The site on this target, a HypC/HybG/HupF family hydrogenase formation chaperone from Bacillota, poses a problem of mixed chemistry. Its helical surface interleaves glutamates with leucines and tyrosines, with the hydrophobic N-terminus close by. A binder has to cover the greasy parts while coping with carboxylates that are costly to take out of water. Here the binder is an antibody Fv. All structures and binding effects described below are computed predictions, and none has been measured.

Target sequence: MCLGVPGKILQIMEHGVARVDVDGNQTDISIKLTPEVELGQFVLIHAGFAMEIIDQEVAEETMYLLKELLQYEE

Starting Fv: VH: EVTLKESGPALVKPTQTLTLTCTFSGFSLSTSVYKFGWIRQPPGKALEWLANIYFVDVKIYNPSLKNRLTISKDTSKNQVVLTMTNMDPVDTATYYCARSTMKGINVWGQGTMVTVSS VL: DIQMTQSPSSLSASVGDRVTITCLASEDIDNYLAWYQQKPGKAPKLLIYAADRLQSGVPSRFSGSGSGTDYTLTISSLQPEDFATYYCQQYYRLPWTFGGGTKVEIK

The two are predicted to dock like this:
């Protein structure tokens, strides 16, 4: 199982698309699997989809773990 | 409130394999974001990090010991297991399991003393 | 690997003294620094994380400061229960590394 990337919902757009902030970078993802998500909530992103709505603490911890793992592999 | 308890042998002979088990309470491996690991401390000496295991089943080892260490988890038993091969008297230490977050190592087990001698 | 150099290795102090312990990292660790207290026969206990954040339940006489490579633990007024060994630790990058420790003894 791959580690999801946390992102904060910045804008909810038409056709099940949302703009998210991922560590200071903006990108667009599908929210078709989590259509109930709201502005300012955090999600785990995998393969361009929001897979799960998470709280802020979980998002911060997940980002920290991702950065740790990426540094180790480099 | 999370608690950790190490279990395993107090005495191991040189060349044998050490197996240590860390059992968790107040926490579920099946439903949480987590990072658990093992740290050892030889008598009167500094702490040394050994290995981490992550909720996504990623395993990272101290490079100095990588070929001797295996870390695994059993979510049904709420356990993390460390195996260390080819034990030597210099591996005599107290072994701690630990939970860590972006706030450092915030939960430690009580530790288990492992003596390696003939 | 990031080397953590802790000083002094030991010190003697009296109850009520201000105690300062220094930790130097071999490279910038961006405040990913923790301080632990360890009493004989016991597991380490987290005191400070993120260089200057007090862990829950830790008395306010403990404080951390510093940035970059230079970090300091301060005990503003030493208490009888503070005689212990103190360790710094970087958790910026694996492998995690610890300082050699500072033993604080009663004078």
């Amino acid at each position: 199982m791959c580690l999801g990337v946390p992102g904060k919902i910045l804008q909810i757009m038409e056709h099940g698309v949302a703009r998210v902030d991922v560590d200071g970078n903006q990108t667009d993802i599908s929210i078709k699997l989590t259509p109930e998500v709201e502005l300012g909530q955090f999600v785990l992103i995998h393969a361009g989809f929001a897979m799960e709505i998470i709280d802020q603490e979980v998002a911060e911890e997940t980002m920290y773990l991702l950065k740790e793992l990426l540094q180790y592999e480099e | 409130e999370v608690t950790l308890k190490e279990s395993g042998p107090a005495l191991v002979k040189p060349t044998q394999t050490l197996t240590l088990t860390c059992t968790f309470s107040g926490f579920s491996l099946s439903t949480s974001v987590y990072k658990f690991g093992w740290i050892r401390q030889p008598p009167g000496k500094a702490l040394e990090w050994l290995a981490n295991i992550y909720f996504v089943d990623v395993k990272i080892y101290n490079p100095s010991l990588k070929n001797r260490l295996t870390i695994s988890k059993d979510t049904s038993k709420n356990q993390v297991v460390l195996t260390m091969t080819n034990m030597d008297p210099v591996d005599t230490a107290t072994y701690y399991c630990a939970r860590s977050t972006m706030k450092g190592i915030n939960v430690w087990g009580q530790g288990t003393m492992v003596t390696v001698s003939s | 690997d990031i080397q953590m150099t802790q000083s002094p290795s030991s010190l003697s102090a009296s109850v009520g003294d201000r105690v300062t312990i220094t930790c130097l990292a071999s490279e910038d660790i961006d405040n990913y620094l923790a301080w632990y207290q360890q009493k004989p026969g016991k597991a380490p206990k987290l005191l400070i994380y993120a260089a200057d954040r007090l862990q829950s339940g830790v008395p306010s006489r403990f404080s951390g400061s510093g940035s970059g490579t230079d970090y300091t633990l301060t005990i503003s007024s030493l208490q009888p229960e503070d005689f212990a060994t103190y360790y710094c630790q970087q958790y910026y990058r694996l492998p995690w590394t610890f300082g050699g420790g500072t033993k604080v003894e009663i004078k």

Numbering runs sequentially along each chain and follows no antibody scheme. Binder residues carry the prefix VH or VL, and the others belong to the target.

In the starting model, CDR-H2 covers target L3, L65 and L69, while CDR-H3 lies against E60, E61 and Y64. VH K35 forms a salt bridge with E68, which also takes hydrogen bonds from VH Y54 and VL W96. The light chain reaches Y64 and Y72 as well.

## Variant 1: VH S100H and M102Y

This pair of CDR-H3 edits is predicted to be tolerated, with no gain, so the starting design stays. VH M102 packs against target E60 and Y64 and makes a backbone hydrogen bond to E61. Tyrosine keeps these, extends the packing and hydrogen bonds to E57, while VH position 100 only grazes E61 either way. Some packing on L3, L65 and L69 disappears elsewhere, which may cancel the benefit.

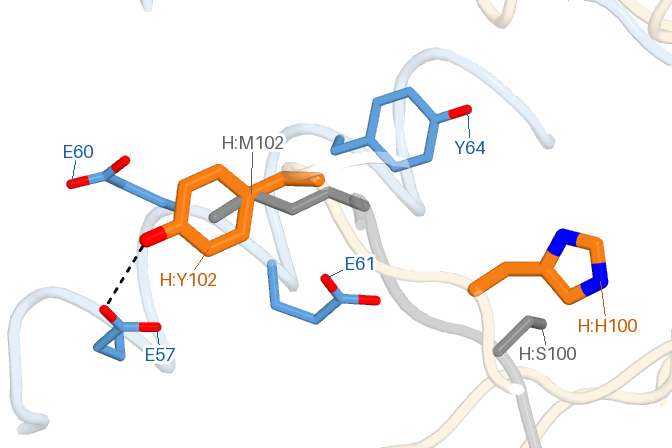
VH S100H and M102Y beside target E57, E60, E61 and Y64, with old side chains in gray, new ones in orange and target residues in blue. Only one of the repeated predictions is pictured each time, with dashes for its possible hydrogen bonds; only those that persist from model to model count as bonds in the text.

## Variant 2: VH V56I

VH V56I, in CDR-H2, scores level with the starting design and is not kept. Valine and isoleucine both rest on target L3, so the extra carbon finds no new partner, and nearby VH V58 loses its contact with L69.

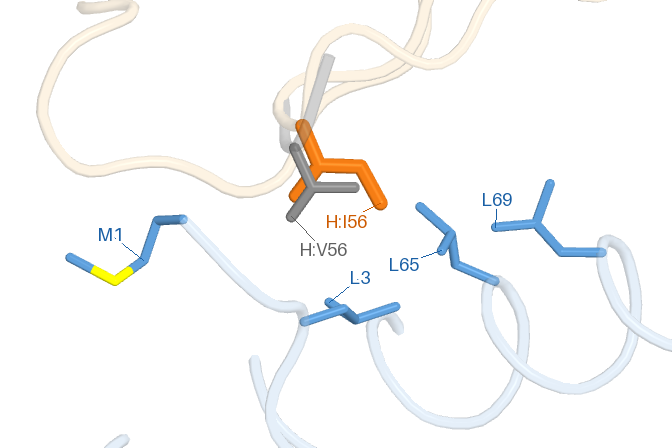
VH V56I with target M1, L3, L65 and L69.

## Variant 3: VH M102R

The CDR-H3 edit VH M102R is predicted to boost binding. Arginine preserves methionine's packing on target E60 and Y64 and the backbone hydrogen bond to E61, then adds salt bridges with E57, E60 and E61. Its aliphatic stem apparently does methionine's job while the broad guanidinium group answers the clustered negative charge. This becomes the best design so far.

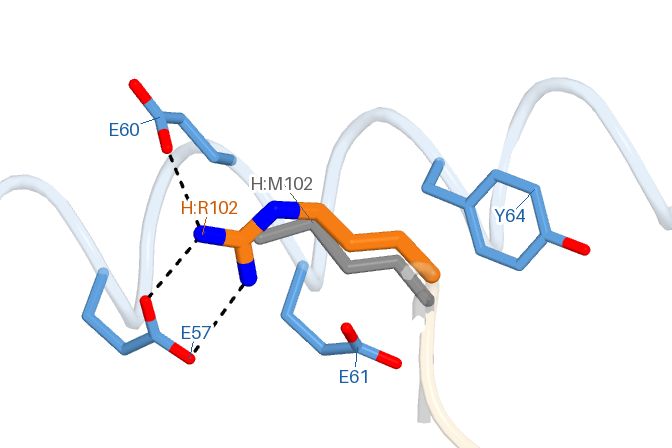
VH M102R with target E57, E60, E61 and Y64.

## Variant 4: VL W96L

VL W96L, in CDR-L3, is predicted to be neutral and is not carried forward. In the best design so far the tryptophan only brushes target E68, and leucine makes no lasting contact. The backbone hydrogen bond from VL Y91 to Y64 also goes, yet the indole seems dispensable.

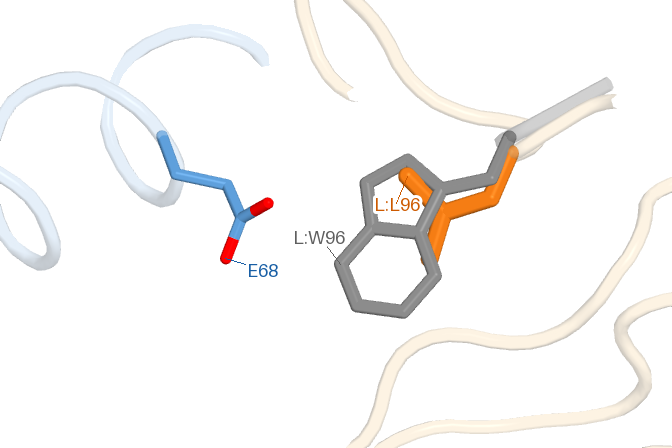
VL W96L near target E68.

## Variant 5: VH T101K

With VH T101K in CDR-H3, the modelled interface deteriorates, and the edit is dropped. Threonine sits against target E61, so a lysine might look attractive, but the variant cannot be placed reliably on the target. No contacts are available to explain the loss, though nearby acid evidently does not guarantee a home for positive charge.

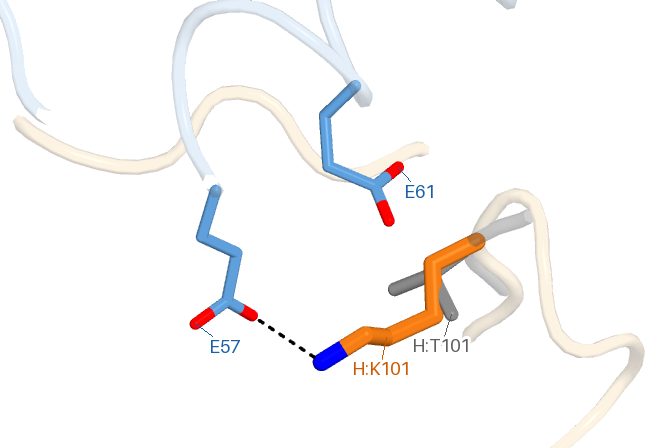
VH T101K with target E57 and E61.

## Variant 6: VH T101A and VL Y91L

Together, VH T101A and VL Y91L score below the best design so far and are discarded. Beforehand, the CDR-H3 threonine touches target E61 and the CDR-L3 tyrosine makes a backbone hydrogen bond to Y64. The new binding geometry is uncertain, and either edit could be responsible.

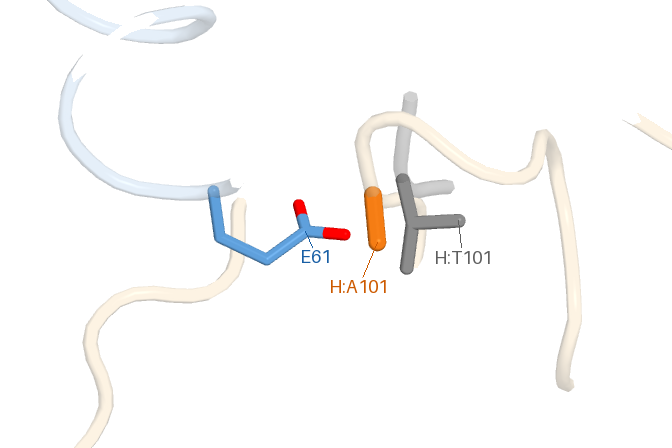
VH T101A beside target E61.

## Variant 7: VH Y34H

VH Y34H, in CDR-H1, is predicted to be tolerated but brings no advantage, so tyrosine stays. It only skims target L65, and histidine has no stable partner. Around E68, a hydrogen bond from VL W96 appears as packing from VH Y54 is lost, plausibly an even trade.

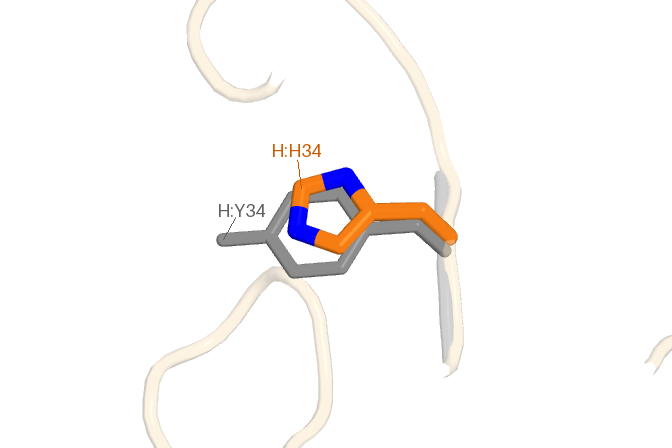
VH Y34H, with no target residue close enough to be drawn.

## Variant 8: VH S100K and VL L94W

Combining VH S100K with VL L94W is predicted to be severely damaging, and neither is kept. The CDR-H3 serine hardly reaches target E61, whereas the CDR-L3 leucine lies against E68 and Y72. Both replacements are bigger, so crowding is conceivable, but the modelled complex is too uncertain to show a cause.

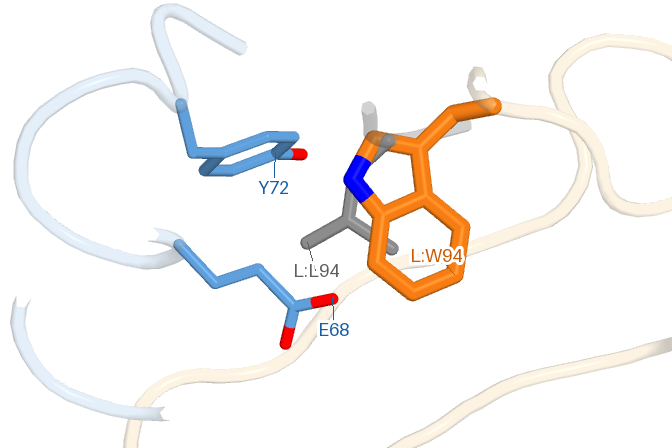
VL L94W with target E68 and Y72.

## Variant 9: VH R102E with VL Y92A and W96I

This set of edits is inferior by the score and is set aside. Glutamate at VH 102 still packs against target Y64, but it gives up arginine's salt bridges and puts negative charge beside E60 and E61. Repulsion is the likely problem, despite a new salt bridge from VH R99 to E61. The CDR-L3 edits replace residues with only marginal contacts, although their share cannot be separated.

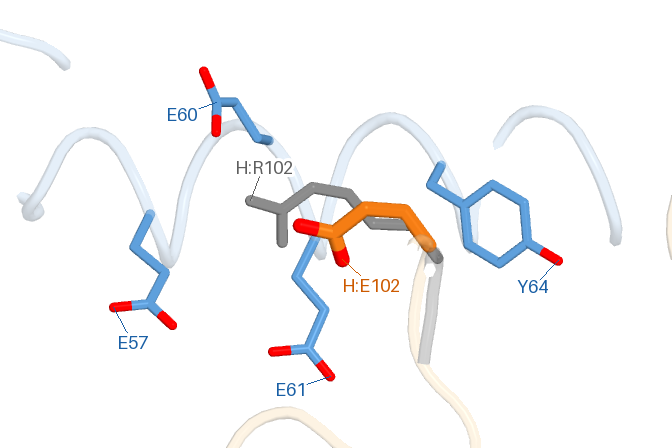
VH R102E with target E57, E60, E61 and Y64.

## Variant 10: VH I60V, R102V and K103G

The modelled interface deteriorates sharply under these edits, and the best design so far stands. They shorten VH I60, which meets target Y72 from CDR-H2, remove the arginine that pairs with the glutamate cluster, and put flexible glycine in place of a lysine with no steady contact. Losing positive charge from CDR-H3 is a reasonable suspect, but there is no dependable pose to check it against.

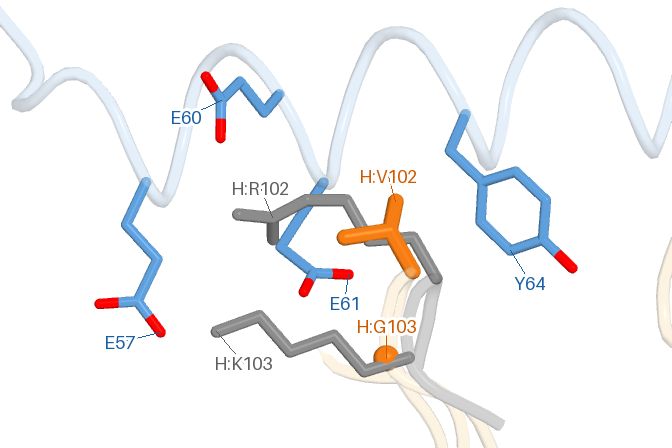
VH R102V and K103G with target E57, E60, E61 and Y64.

## Variant 11: VH I60F and R102K with VL L94R

These edits are predicted to diminish binding and are not adopted. Lysine at VH 102 keeps the charge but bridges only to target E60, suggesting that its compact ammonium group cannot span the cluster as guanidinium does. Meanwhile VH F60 contacts L69 in place of Y72, and VL R94 retains Y72 but loses leucine's packing on E68 without forming a salt bridge. Any of these changes may contribute.

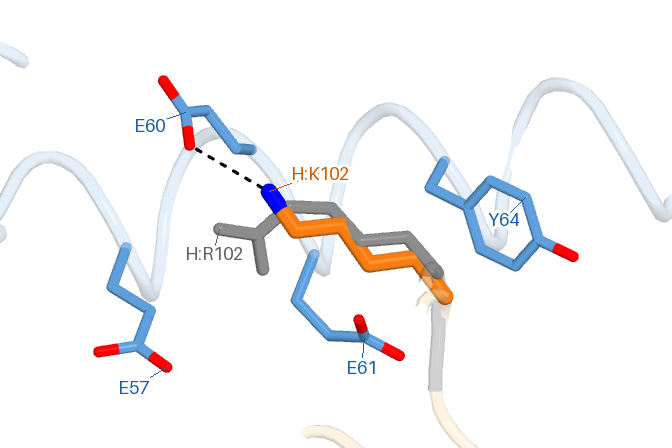
VH R102K with target E57, E60, E61 and Y64.

## Variant 12: VH F55Y and V56I

The CDR-H2 pair VH F55Y and V56I is predicted to be advantageous, and both edits are carried forward. The ring at VH 55 stays on target L65 but exchanges L3 for M1, while VH I56 continues to cover L3. VH V33 also gains contact with M1, so fuller coverage of the hydrophobic N-terminus may explain the gain. VH V56I alone is neutral in an earlier background, which points to the tyrosine or the combination without settling it.

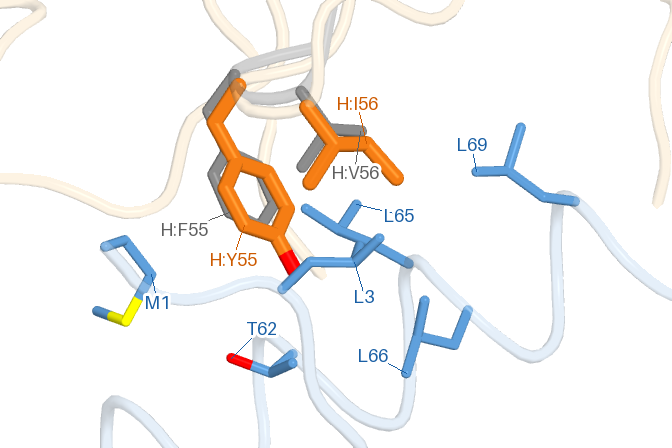
VH F55Y and V56I with target M1, L3, T62, L65, L66 and L69.

## Variant 13: VH R102Y and K103H

With VH R102Y and K103H, the variant scores far below the best design so far and is rejected. By this stage VH K103 has its own salt bridge to target E57, a residue that histidine scarcely reaches. Tyrosine at VH 102 maintains the packing and hydrogen bonds to E57, but arginine's salt bridges are gone. Largely neutral polar rings appear to be poor substitutes for charge here.

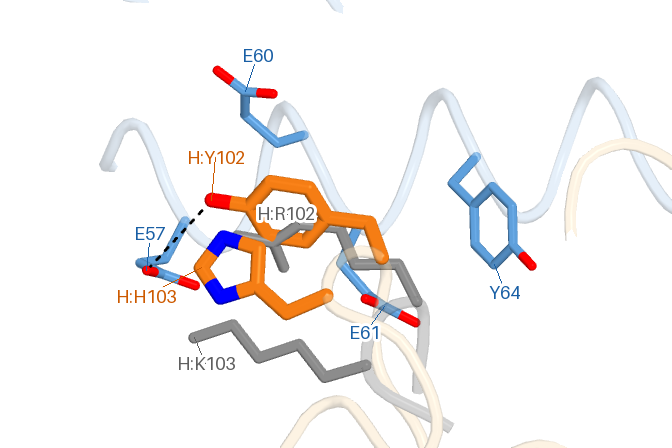
VH R102Y and K103H with target E57, E60, E61 and Y64.

## Variant 14: VH V58A

VH V58A, in CDR-H2, is superior by the score and joins the best design so far. Alanine packs against target L69 just as valine does, so the contacts do not explain the gain. The smaller side chain may simply fit more comfortably.

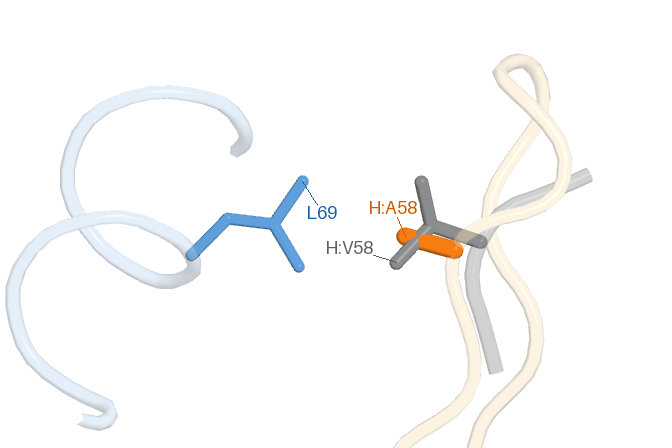
VH V58A beside target L69.

## Variant 15: VL Y92G, L94H and W96K

The modelled interface improves with these CDR-L3 edits, and all are kept. Where tryptophan only grazes target E68, VL K96 forms a salt bridge with it and hydrogen bonds to Y72. VL H94 keeps leucine's packing on Y72 but not on E68, and VL position 92 remains at the fringe, near Q71. The lysine is the most persuasive explanation, since leucine at that position offers no gain, but no variant isolates it.

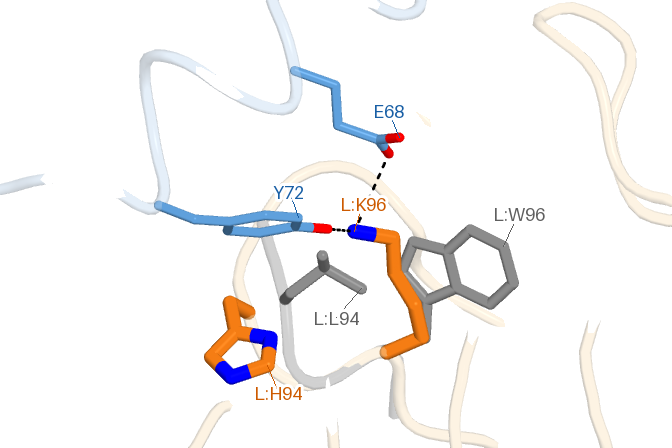
VL L94H and W96K with target E68 and Y72.

## Variant 16: VH R102V

On its own, VH R102V is predicted to diminish binding greatly, so arginine remains. Valine retains the backbone hydrogen bond to target E61 and packs against E61 and Y64, but cannot form salt bridges. The Fv shifts, gaining light-chain contacts with Y64 while losing some heavy-chain packing on T62, L65 and L69. This suggests that the arginine helps position the whole binder.

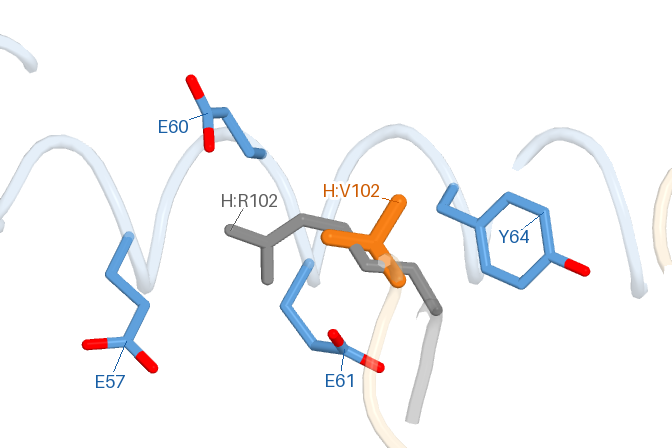
VH R102V with target E57, E60, E61 and Y64.

## Variant 17: VH Y54I and I56V

The CDR-H2 edits VH Y54I and I56V are predicted to be highly damaging and are not retained. Isoleucine at VH 54 still covers target L65 and L69 but lacks tyrosine's hydrogen bond to E68. Valine at VH 56 holds L3 and loses L69, as does VH I60 lose its contact with that leucine. Since valine and isoleucine at VH 56 score alike earlier, the missing tyrosine is the likelier cause, though the edits are not tested separately here.

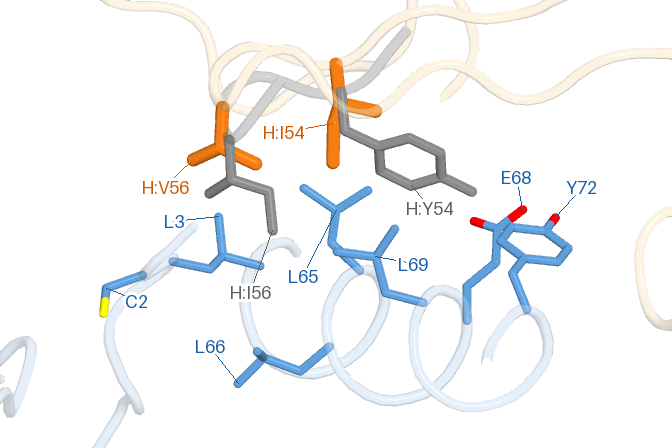
VH Y54I and I56V with target residues including L3, L65, E68 and L69.

## The final design and what the target favors

The best design overall is variant 15, which carries VH F55Y, V56I, V58A and M102R together with VL Y92G, L94H and W96K. It scores far above the starting Fv, and its interface is predicted with confidence.

Final Fv: VH: EVTLKESGPALVKPTQTLTLTCTFSGFSLSTSVYKFGWIRQPPGKALEWLANIYYIDAKIYNPSLKNRLTISKDTSKNQVVLTMTNMDPVDTATYYCARSTRKGINVWGQGTMVTVSS VL: DIQMTQSPSSLSASVGDRVTITCLASEDIDNYLAWYQQKPGKAPKLLIYAADRLQSGVPSRFSGSGSGTDYTLTISSLQPEDFATYYCQQYGRHPKTFGGGTKVEIK

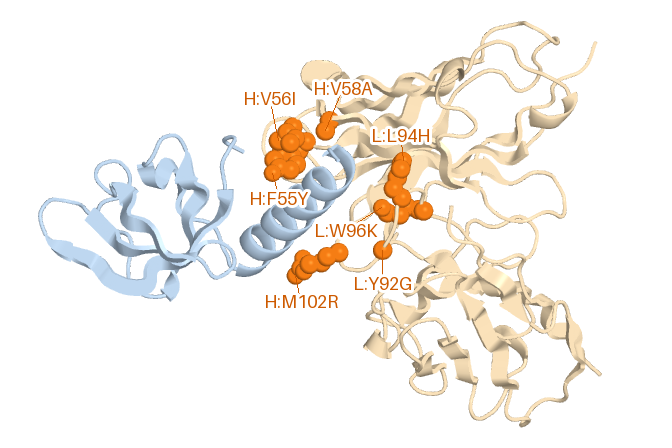
The final complex, with the target in pale blue, the binder in pale orange and side chains that differ from the start as orange spheres.

The predictions favor well-placed positive charge at the target's glutamates. The clearest case is arginine at VH 102, which pairs with E57, E60 and E61 while lying against Y64, supported by VH K103 at E57. Farther along the helix, E68 is met by VH K35, VL K96 and the hydroxyl of VH Y54, although their individual contributions are less certain.

Around these charges, the models favor close hydrophobic coverage. Tyrosines at VH 54 and 55 cover L65, isoleucine at VH 56 spans L3 and L69, and a small alanine suits VH 58 beside L69. VH I60 and VL H94 meet Y72, while VH V33 and the backbone of VH S30 engage M1.

The predictions argue against acidic or uncharged replacements for VH R102, and even lysine reaches less of the cluster. They also counsel keeping threonine at VH 101 and tyrosine at VH 54, and avoiding the bulky pairing of VH S100K with VL L94W. Added positive charge appears useful where the side chain can reach a carboxylate while the surrounding packing stays largely intact.